Editing a nanobody against a bacterial ParB/Sulfiredoxin domain protein

A methionine at the very start of the target chain marked the site, forming a hydrophobic patch with other methionines and a leucine. The target was a bacterial ParB/Sulfiredoxin domain-containing protein, or possibly one domain of it.

Target sequence: MNMPLEEVLKLETRLPLHLVEISPGLEEDIRQNGIREPIEIRIREDGSMIVWDGLHRLSIAKKIGLEYVPVILVPMY

Starting nanobody: EVQLVESGGGLVQPGGSLRLSCAASGRTFGIIYMAWYRQAPGKGRELVAGIFVAGITDYADSVKGRFTISRDNAKNTLYLQMNSLRPEDTAVYYCVATLLKRDASVFVLNVNEGYWGQGTLVTVSS

The predicted pose of the binder on its target:
Amino acid sequence: MNMPLEEVLKLETRLPLHLVEISPGLEEDIRQNGIREPIEIRIREDGSMIVWDGLHRLSIAKKIGLEYVPVILVPMY
Amino acid sequence: EVQLVESGGGLVQPGGSLRLSCAASGRTFGIIYMAWYRQAPGKGRELVAGIFVAGITDYADSVKGRFTISRDNAKNTLYLQMNSLRPEDTAVYYCVATLLKRDASVFVLNVNEGYWGQGTLVTVSS
């Protein structure tokens, strides 16, 4: 599913986003082809969410100004 | 086993404001997403705005900047603040809630499998 980038950026992340280095190769791929592997968000029974995987892709989305990002929601037991 | 009751609809002039409420009751644990849908006469239901319990919101393009969705987690109540109303906003507004299934390996948002309220009529007319 697609979620607004500005809303996804408010979520807790597994690692601080500012510590994620942006690869120029990945950035160029995303500029040309979009994000092909969805951002993995883990969701708990209480509805709370954490970005589990895709922090490099998320950092690039922020840098290049995408409006929406593809996400996958995976239940966390 | 979840009941949703909408309120706050009515007749309003163009440029006016209304605030809709949706109270959820019953077995509300596990609700992870709530939304407002609307249906104008002769048309299908369309998304107006949605909110995840985690606070992620999304809006239909036609209402961005005019409508604000919000949720009171303690009261299990969903709100829609509607400003700068237009005649094309005339519709029955429905509240929907979807729950996280325990055994799902991936959550897929499907409002057709959610719980729906009875709707509240909003009429925008001179």
């Amino acid at each position: 599913m697609n979620m607004p980038l500005e809303e996804v950026l408010k979520l807790e992340t597994r690692l601080p986003l500012h510590l994620v280095e942006i690869s120029p190769g990945l950035e160029e791929d995303i500029r040309q082809n979009g994000i092909r592997e969805p951002i993995e968000i883990r969701i708990r029974e209480d509805g709370s969410m954490i970005v589990w995987d895709g922090l490099h892709r998320l950092s690039i989305a922020k840098k290049i100004g995408l409006e929406y990002v593809p996400v996958i929601l995976v239940p966390m037991y | 086993e979840v009941q949703l009751v909408e309120s706050g609809g009515g007749l309003v002039q163009p440029g006016g404001s209304l605030r809709l409420s949706c109270a959820a009751s019953g077995r509300t644990f596990g609700i992870i997403y709530m939304a407002w849908y609307r249906q104008a006469p002769g048309k299908g239901r369309e998304l107006v705005a949605g909110i995840f319990v985690a606070g992620i919101t999304d809006y239909a393009d036609s209402v961005k900047g005019r409508f604000t969705i919000s949720r009171d987690n303690a009261k299990n109540t969903l709100y829609l603040q509607m400003n700068s109303l237009r005649p094309e906003d005339t519709a029955v507004y429905y509240c929907v809630a979807t729950l996280l299934k325990r055994d799902a390996s991936v959550f897929v948002l499907n409002v057709n499998e959610g719980y729906w309220g009875q709707g509240t009529l909003v009429t925008v007319s001179s």

All structures and outcomes here were computed, and none was measured. Numbering runs sequentially along each chain rather than by an antibody scheme. Residues belong to the binder unless marked as the target's, and each candidate was compared with the parent sequence, the best design up to that point.

In the starting model, CDR2 covered the methionine patch, while CDR3 paired with the target strand at Leu73 and formed a salt bridge to target Glu45.

(1) The binder was modified through p.Phe52Tyr and p.Leu100Tyr, and its predicted affinity fell sharply. Phe52 had rested on target Met1, Met3, Met49 and Leu73, and Leu100 on target Pro75, but the candidate could not be placed reliably. Burying a hydroxyl among methionines may have been costly, although the two edits were not separated.

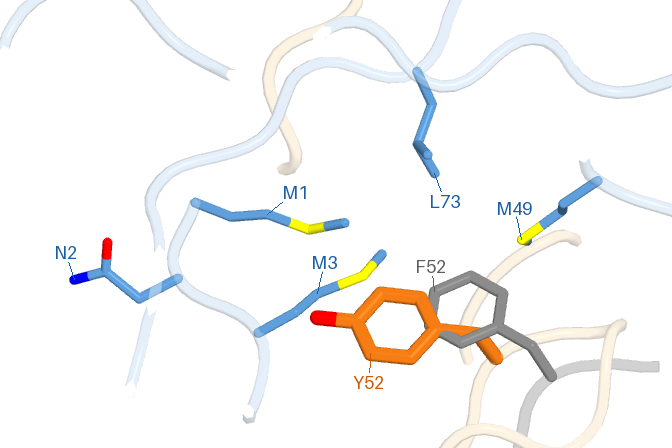
The p.Phe52Tyr edit, with the old side chain gray, the new one orange, and target Met1, Asn2, Met3, Met49 and Leu73 blue. In every panel, a dashed line is a polar contact in that particular model; the discussion ignores those that don't recur across predictions.

(2) With p.Phe29Ser and p.Val53Lys, predicted recognition of the target improved, and this candidate became the parent sequence. Ser29 gave up the contact Phe29 had made with target Glu45, while position 53 moved from target Gly47 to Asp46. A lysine plausibly suited this acidic turn, though removing the aromatic ring may also have helped.

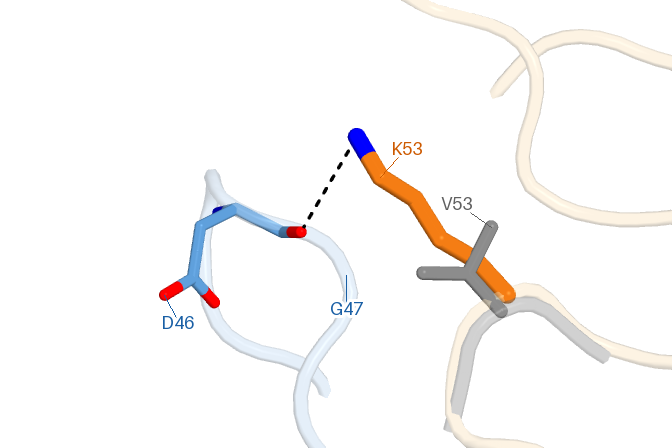
The p.Val53Lys edit beside target Asp46 and Gly47.

(3) The model indicated that p.Ile56Pro, p.Ser105Arg and p.Phe107Ile strengthened the interface, and all were carried forward. Pro56 kept target Met3 and Leu11 and exchanged Glu7 for Met49. Ile107 preserved the packing and backbone hydrogen bond with target Leu73 and added Ile43 and Pro75. Ala54 gained target Ser48, while position 105 still only grazed the surface. Fuller hydrophobic packing was a likely explanation.

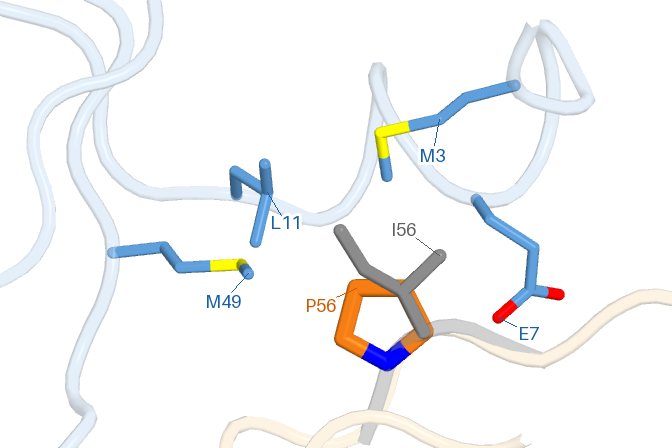
The p.Ile56Pro edit among target Met3, Glu7, Leu11 and Met49.

(4) The edits p.Asp103Gly, p.Val108Thr and p.Asn112Asp were introduced, and predicted affinity held about steady, so the parent sequence stayed. None of the original residues had a lasting hold on the target. Gly103 now brushed target Tyr77 and Leu100 settled against it, to no evident benefit.

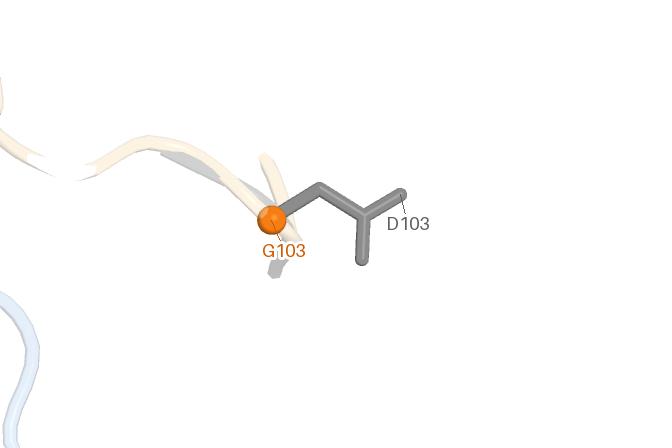
The p.Asp103Gly edit, with no target residue near enough to draw.

(5) In the candidate with p.Phe52Met, p.Thr57Arg and p.Leu100Tyr, modelled recognition was poorer. Met52 retained target Met49 but lost Met1, Met3 and Leu73, while Arg57 kept the backbone hydrogen bond to target Glu7. Tyr100 hydrogen-bonded to the backbone of target Ile43 and lay against Ile43, Arg44, Glu45 and Pro75. Those gains perhaps could not repay uncovering the methionine patch.

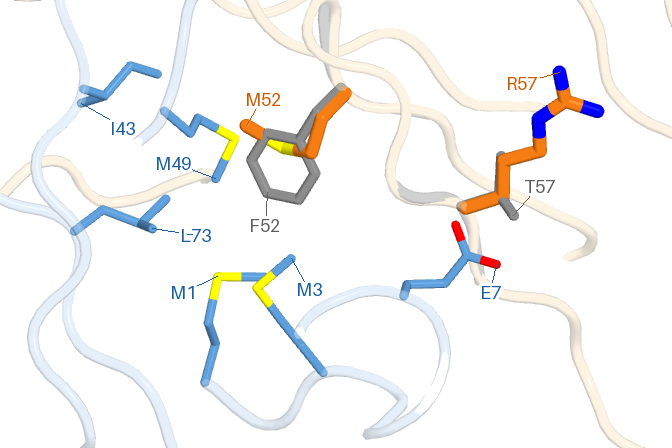
The p.Phe52Met and p.Thr57Arg edits with target Met1, Met3, Glu7, Ile43, Met49 and Leu73.

(6) According to the model, p.Tyr59Trp, p.Ile107Met and p.Leu109Trp greatly weakened the interface. Ile107 had fitted against target Ile43, Leu73 and Pro75, and Leu109 against target Met1 and Leu73, whereas Tyr59 had only skimmed target Tyr68. No dependable binding arrangement emerged, so crowding by the tryptophans remained a guess.

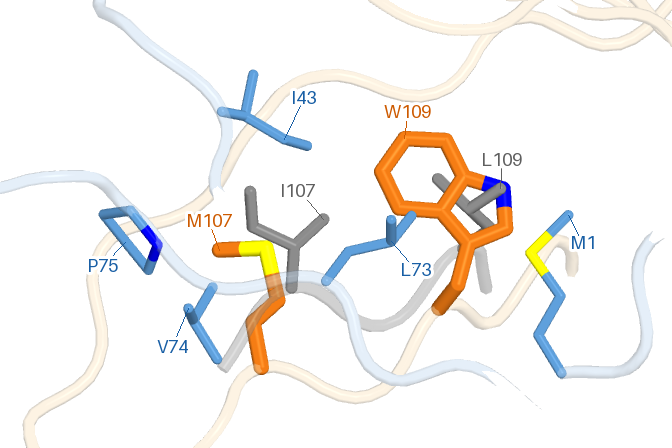
The p.Ile107Met and p.Leu109Trp edits near target Met1, Ile43, Leu73, Val74 and Pro75.

(7) The binder received p.Ala54Val, p.Thr57Ile and p.Ile107Val, and its computed affinity dropped steeply. Val54 touched target Gly47 and Ser48 instead of Ser48 and Met49, Lys53 lost its hydrogen bond to the backbone of target Asp46, and Pro56 picked up target Glu7. Positions 57 and 107 kept their partners. The changes suggested a displaced CDR2 loop, without identifying the edit responsible.

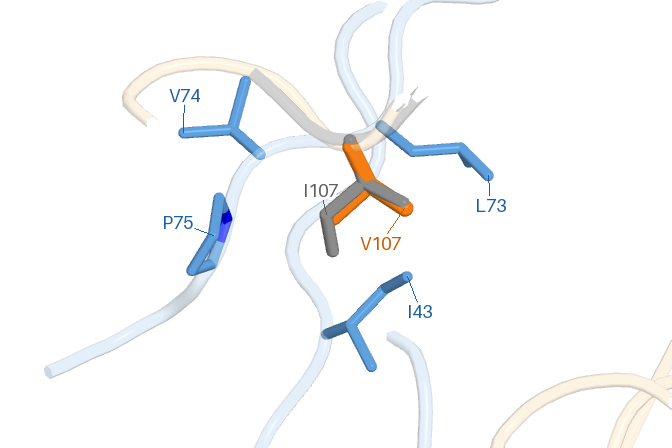
The p.Ile107Val edit beside target Ile43, Leu73, Val74 and Pro75.

(8) With p.Lys101Arg and p.Asp103Gly, predicted recognition roughly equalled that of the parent sequence, which was retained. Lys101 had grazed target Pro75 and Tyr77, and Arg101 grazed only the latter. Position 103 had no stable partner in either form, consistent with both positions being peripheral.

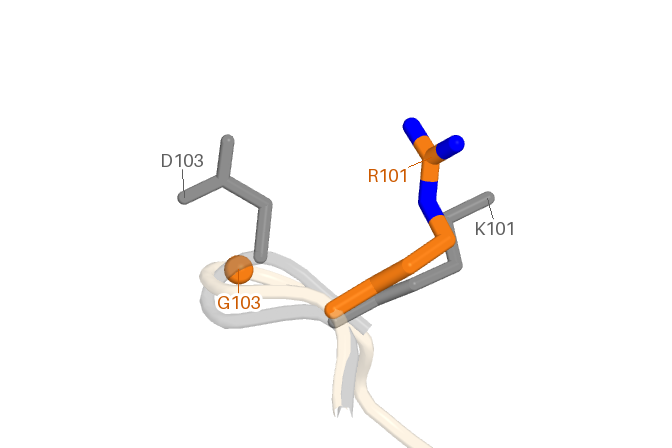
The p.Lys101Arg and p.Asp103Gly edits, with no target residue within drawing range.

(9) The model showed p.Thr57Phe and p.Ala104Leu weakening the interface severely. Phe57 leaned on target Glu7 but lost the backbone hydrogen bond to it, and Leu104 made only glancing contact with target Pro75 and Tyr77. An aromatic ring was probably a poor substitute for a hydrogen bond to a carboxylate, though the leucine may have contributed.

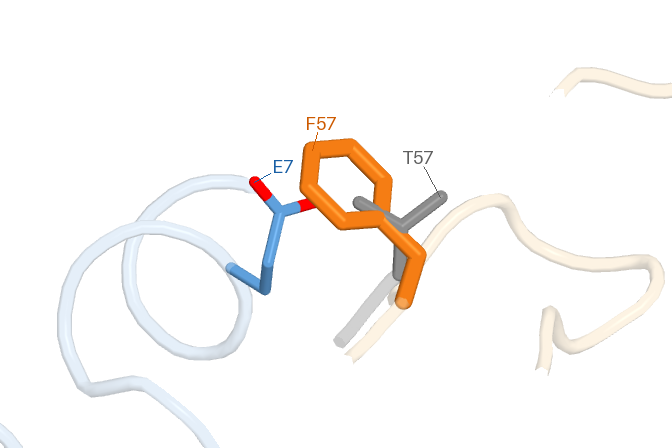
The p.Thr57Phe edit beside target Glu7.

(10) After p.Gly55Asn, p.Pro56Phe and p.Ile107Val, expected affinity was far lower, and the model found no convincing placement. Gly55 had lain near target Glu7, and Pro56 against target Met3, Leu11 and Met49. Replacing adjacent glycine and proline residues could have reshaped the loop. However, Val107 also appeared in candidate 7, so a shorter side chain against target Leu73 was another suspect.

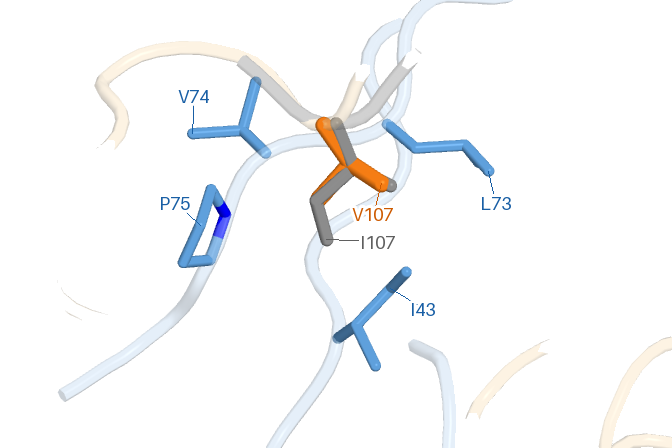
The p.Ile107Val edit with target Ile43, Leu73, Val74 and Pro75.

(11) In the candidate carrying p.Phe52Tyr and p.Pro56Ala, predicted recognition was far poorer, with no reliable complex. Both original residues had covered target Met3 and Met49. The result echoed the earlier tyrosine at 52, although alanine also removed proline's rigidity and some of its packing surface.

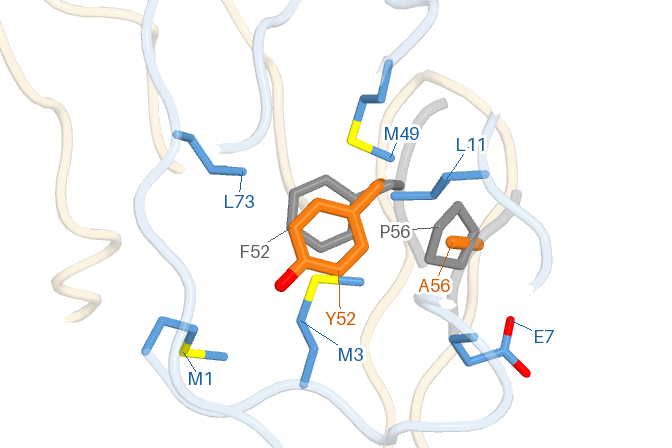
The p.Phe52Tyr and p.Pro56Ala edits among target Met1, Met3, Glu7, Leu11, Met49 and Leu73.

(12) The model judged that p.Ala54Trp and p.Tyr59Val weakened the interface drastically, leaving the binder's position uncertain. Ala54 had sat against target Ser48 and Met49, where an indole may not have fitted. Tyr59 had scarcely reached target Tyr68, but it could have supported the binder's own fold.

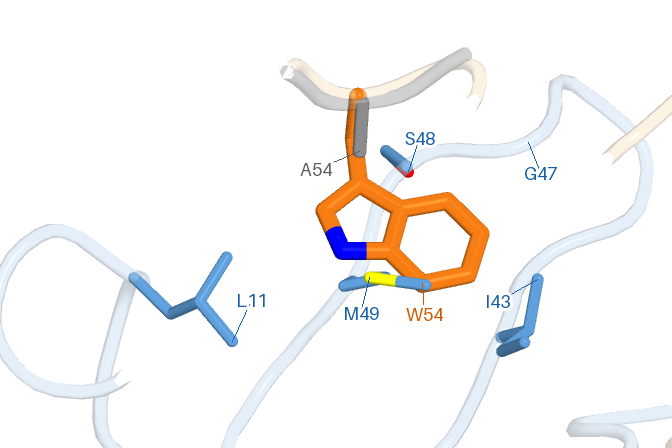
The p.Ala54Trp edit, laid onto the parent's pose, near target Leu11, Ile43, Gly47, Ser48 and Met49.

(13) The binder was altered by p.Lys53Val, p.Ala104Val and p.Leu109Phe, and predicted affinity plunged. No trustworthy complex remained to inspect. Valine could not reproduce the lysine's side-chain reach toward target Asp46, and phenylalanine may have crowded target Met1 and Leu73, where Leu109 had fitted. Ala104 had only brushed target Pro75.

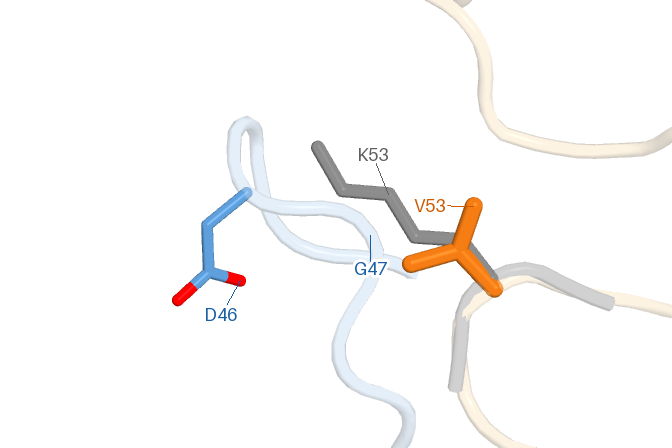
The p.Lys53Val edit beside target Asp46 and Gly47.

(14) With p.Lys101Arg, p.Val108Thr and p.Val111Pro, computed recognition improved, making this the new parent sequence. Arg101 merely skimmed target Pro75, and positions 108 and 111 had no persistent contact before or after. Elsewhere, Ile32 regained its starting contact with target Ile43. The edited residues' contacts did not explain the gain; proline may have steadied CDR3, but it was never tested alone.

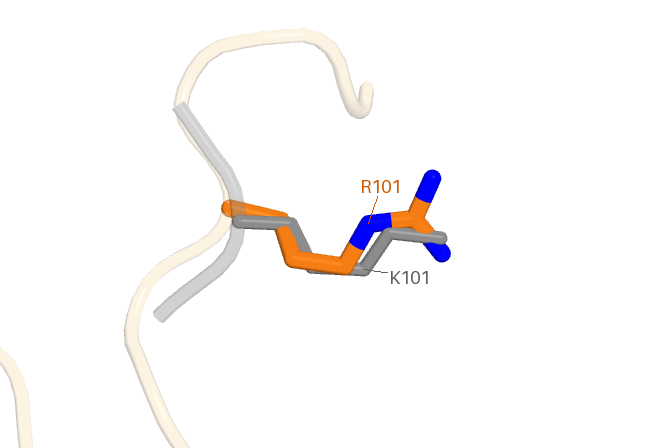
The p.Lys101Arg edit, with no target residue close enough to show.

(15) In the model, p.Arg101Tyr and p.Val106Trp weakened the interface. Val106 had nestled against target Ile72, whereas Trp106 only grazed target Leu73, Val74 and Pro75. Tyr101 stayed peripheral, Leu100 gained target Pro75, and Arg102 lost its packing against target Glu45. The tryptophan seemed too large for the valine's place.

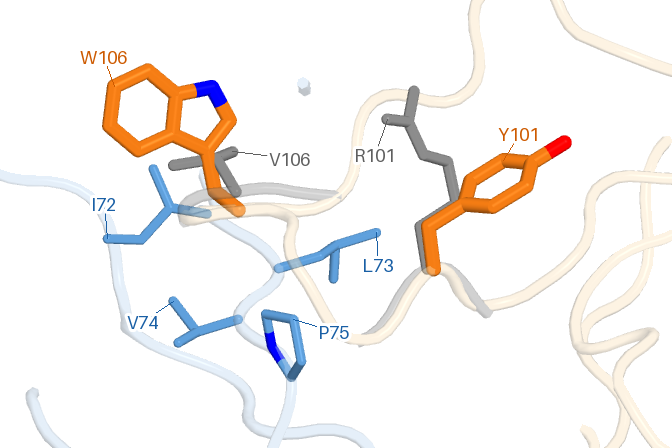
The p.Val106Trp and p.Arg101Tyr edits near target Ile72, Leu73, Val74 and Pro75.

(16) The edits p.Gly55Ser, p.Arg102His and p.Val106Gln went in, and predicted affinity fell heavily, with no credible binding geometry. Arg102 had formed the salt bridge to target Glu45 and a backbone hydrogen bond to target Tyr77. Histidine, shorter and mostly neutral, was unlikely to keep that bridge. A polar glutamine facing target Ile72, or the loss of glycine near target Glu7, could also have hurt.

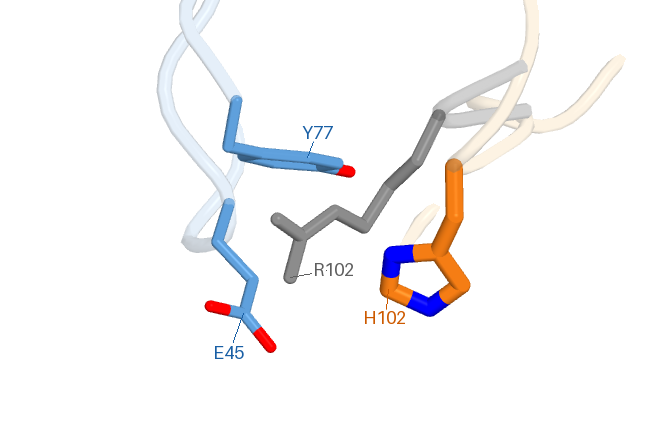
The p.Arg102His edit with target Glu45 and Tyr77.

(17) For the candidate with p.Phe52Met and p.Arg102Val, modelled recognition was much poorer. Met52 again held only target Met49. Val102 lost target Glu45 and Tyr77 and hardly reached Pro75. Hydrophobic coverage in CDR2 and the salt bridge in CDR3 disappeared together, which probably explained the size of the drop.

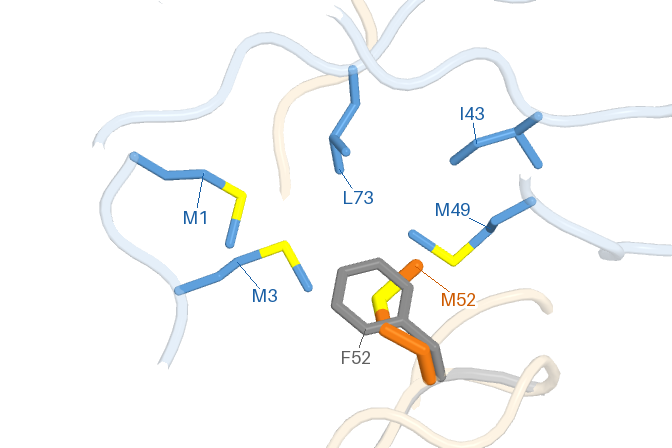
The p.Phe52Met edit among target Met1, Met3, Ile43, Met49 and Leu73.

(18) The model had p.Leu100Lys, p.Arg105Phe and p.Ile107Gly greatly weakening the interface, and it could not settle on a complex. Glycine removed the side chain that had covered target Ile43, Leu73 and Pro75, and may have loosened the backbone pairing. Leu100 had rested on target Glu45 and Arg105 had skimmed target Val74 and Pro75, so their replacement could also have mattered.

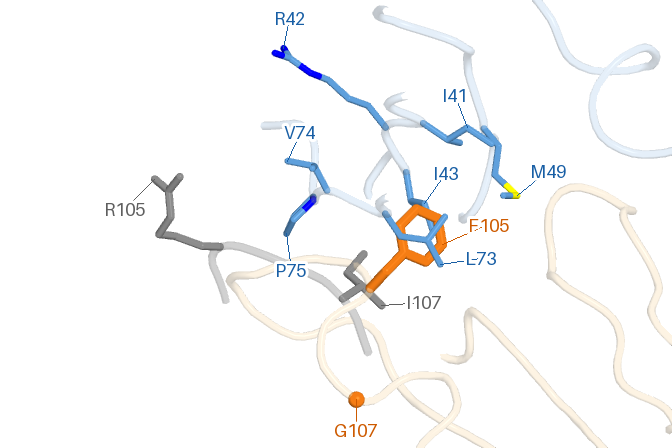
The p.Ile107Gly and p.Arg105Phe edits, laid onto the parent's pose, near target residues including Ile43, Leu73, Val74 and Pro75.

(19) The binder was changed through p.Asp58Met and p.Arg101Met, and predicted affinity stayed about level, so neither edit was kept. Met58 retained target Pro4 and traded Tyr68, including its hydrogen bond, for Met1. Met101 had no steady partner, and Arg102 lost its salt bridge and its packing against target Glu45 and Tyr77. New hydrophobic contact may have compensated, or the bridge mattered less than it had appeared to.

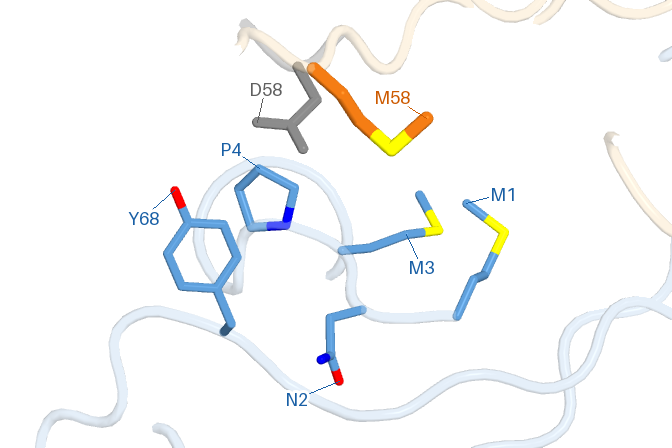
The p.Asp58Met edit with target Met1, Asn2, Met3, Pro4 and Tyr68.

The best design overall was candidate 14, which had a confidently modelled interface and was predicted to be far better than the start. It carried p.Phe29Ser, p.Val53Lys, p.Ile56Pro, p.Lys101Arg, p.Ser105Arg, p.Phe107Ile, p.Val108Thr and p.Val111Pro.

Final sequence: EVQLVESGGGLVQPGGSLRLSCAASGRTSGIIYMAWYRQAPGKGRELVAGIFKAGPTDYADSVKGRFTISRDNAKNTLYLQMNSLRPEDTAVYYCVATLLRRDARVITLNPNEGYWGQGTLVTVSS

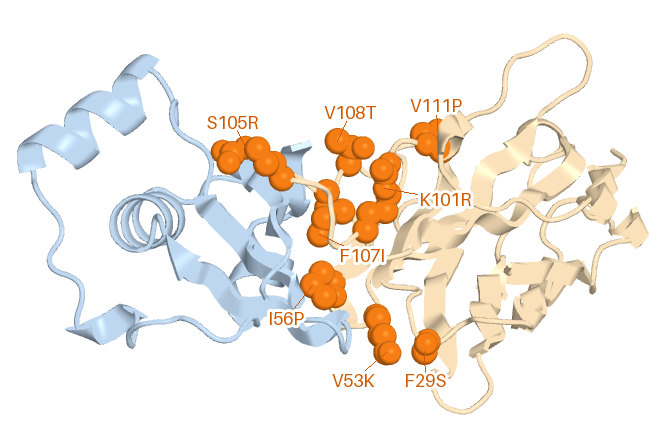
The whole final complex, with the target pale blue, the binder pale orange and side chains differing from the start as orange spheres.

The predictions favored a closely fitted hydrophobic cover for target Met1, Met3, Met49 and Leu73: phenylalanine at binder position 52, supported by a small alanine at 54, proline at 56 and leucine at 109. Along target Ile72 to Pro75, they favored branched aliphatic side chains, valine at 106 and isoleucine at 107, with the backbone pairing intact. At the acidic edges, they favored lysine at 53 beside target Asp46, arginine at 102 near target Glu45, and a backbone hydrogen bond from position 57 to target Glu7.

Positions 58, 101, 103, 108 and 112 tolerated some change. The edits to avoid, all judged in combinations, were tyrosine or methionine at 52, added bulk at 54, 56, 57, 106 or 109, a smaller side chain at 107, and loss of the basic residues at 53 and 102.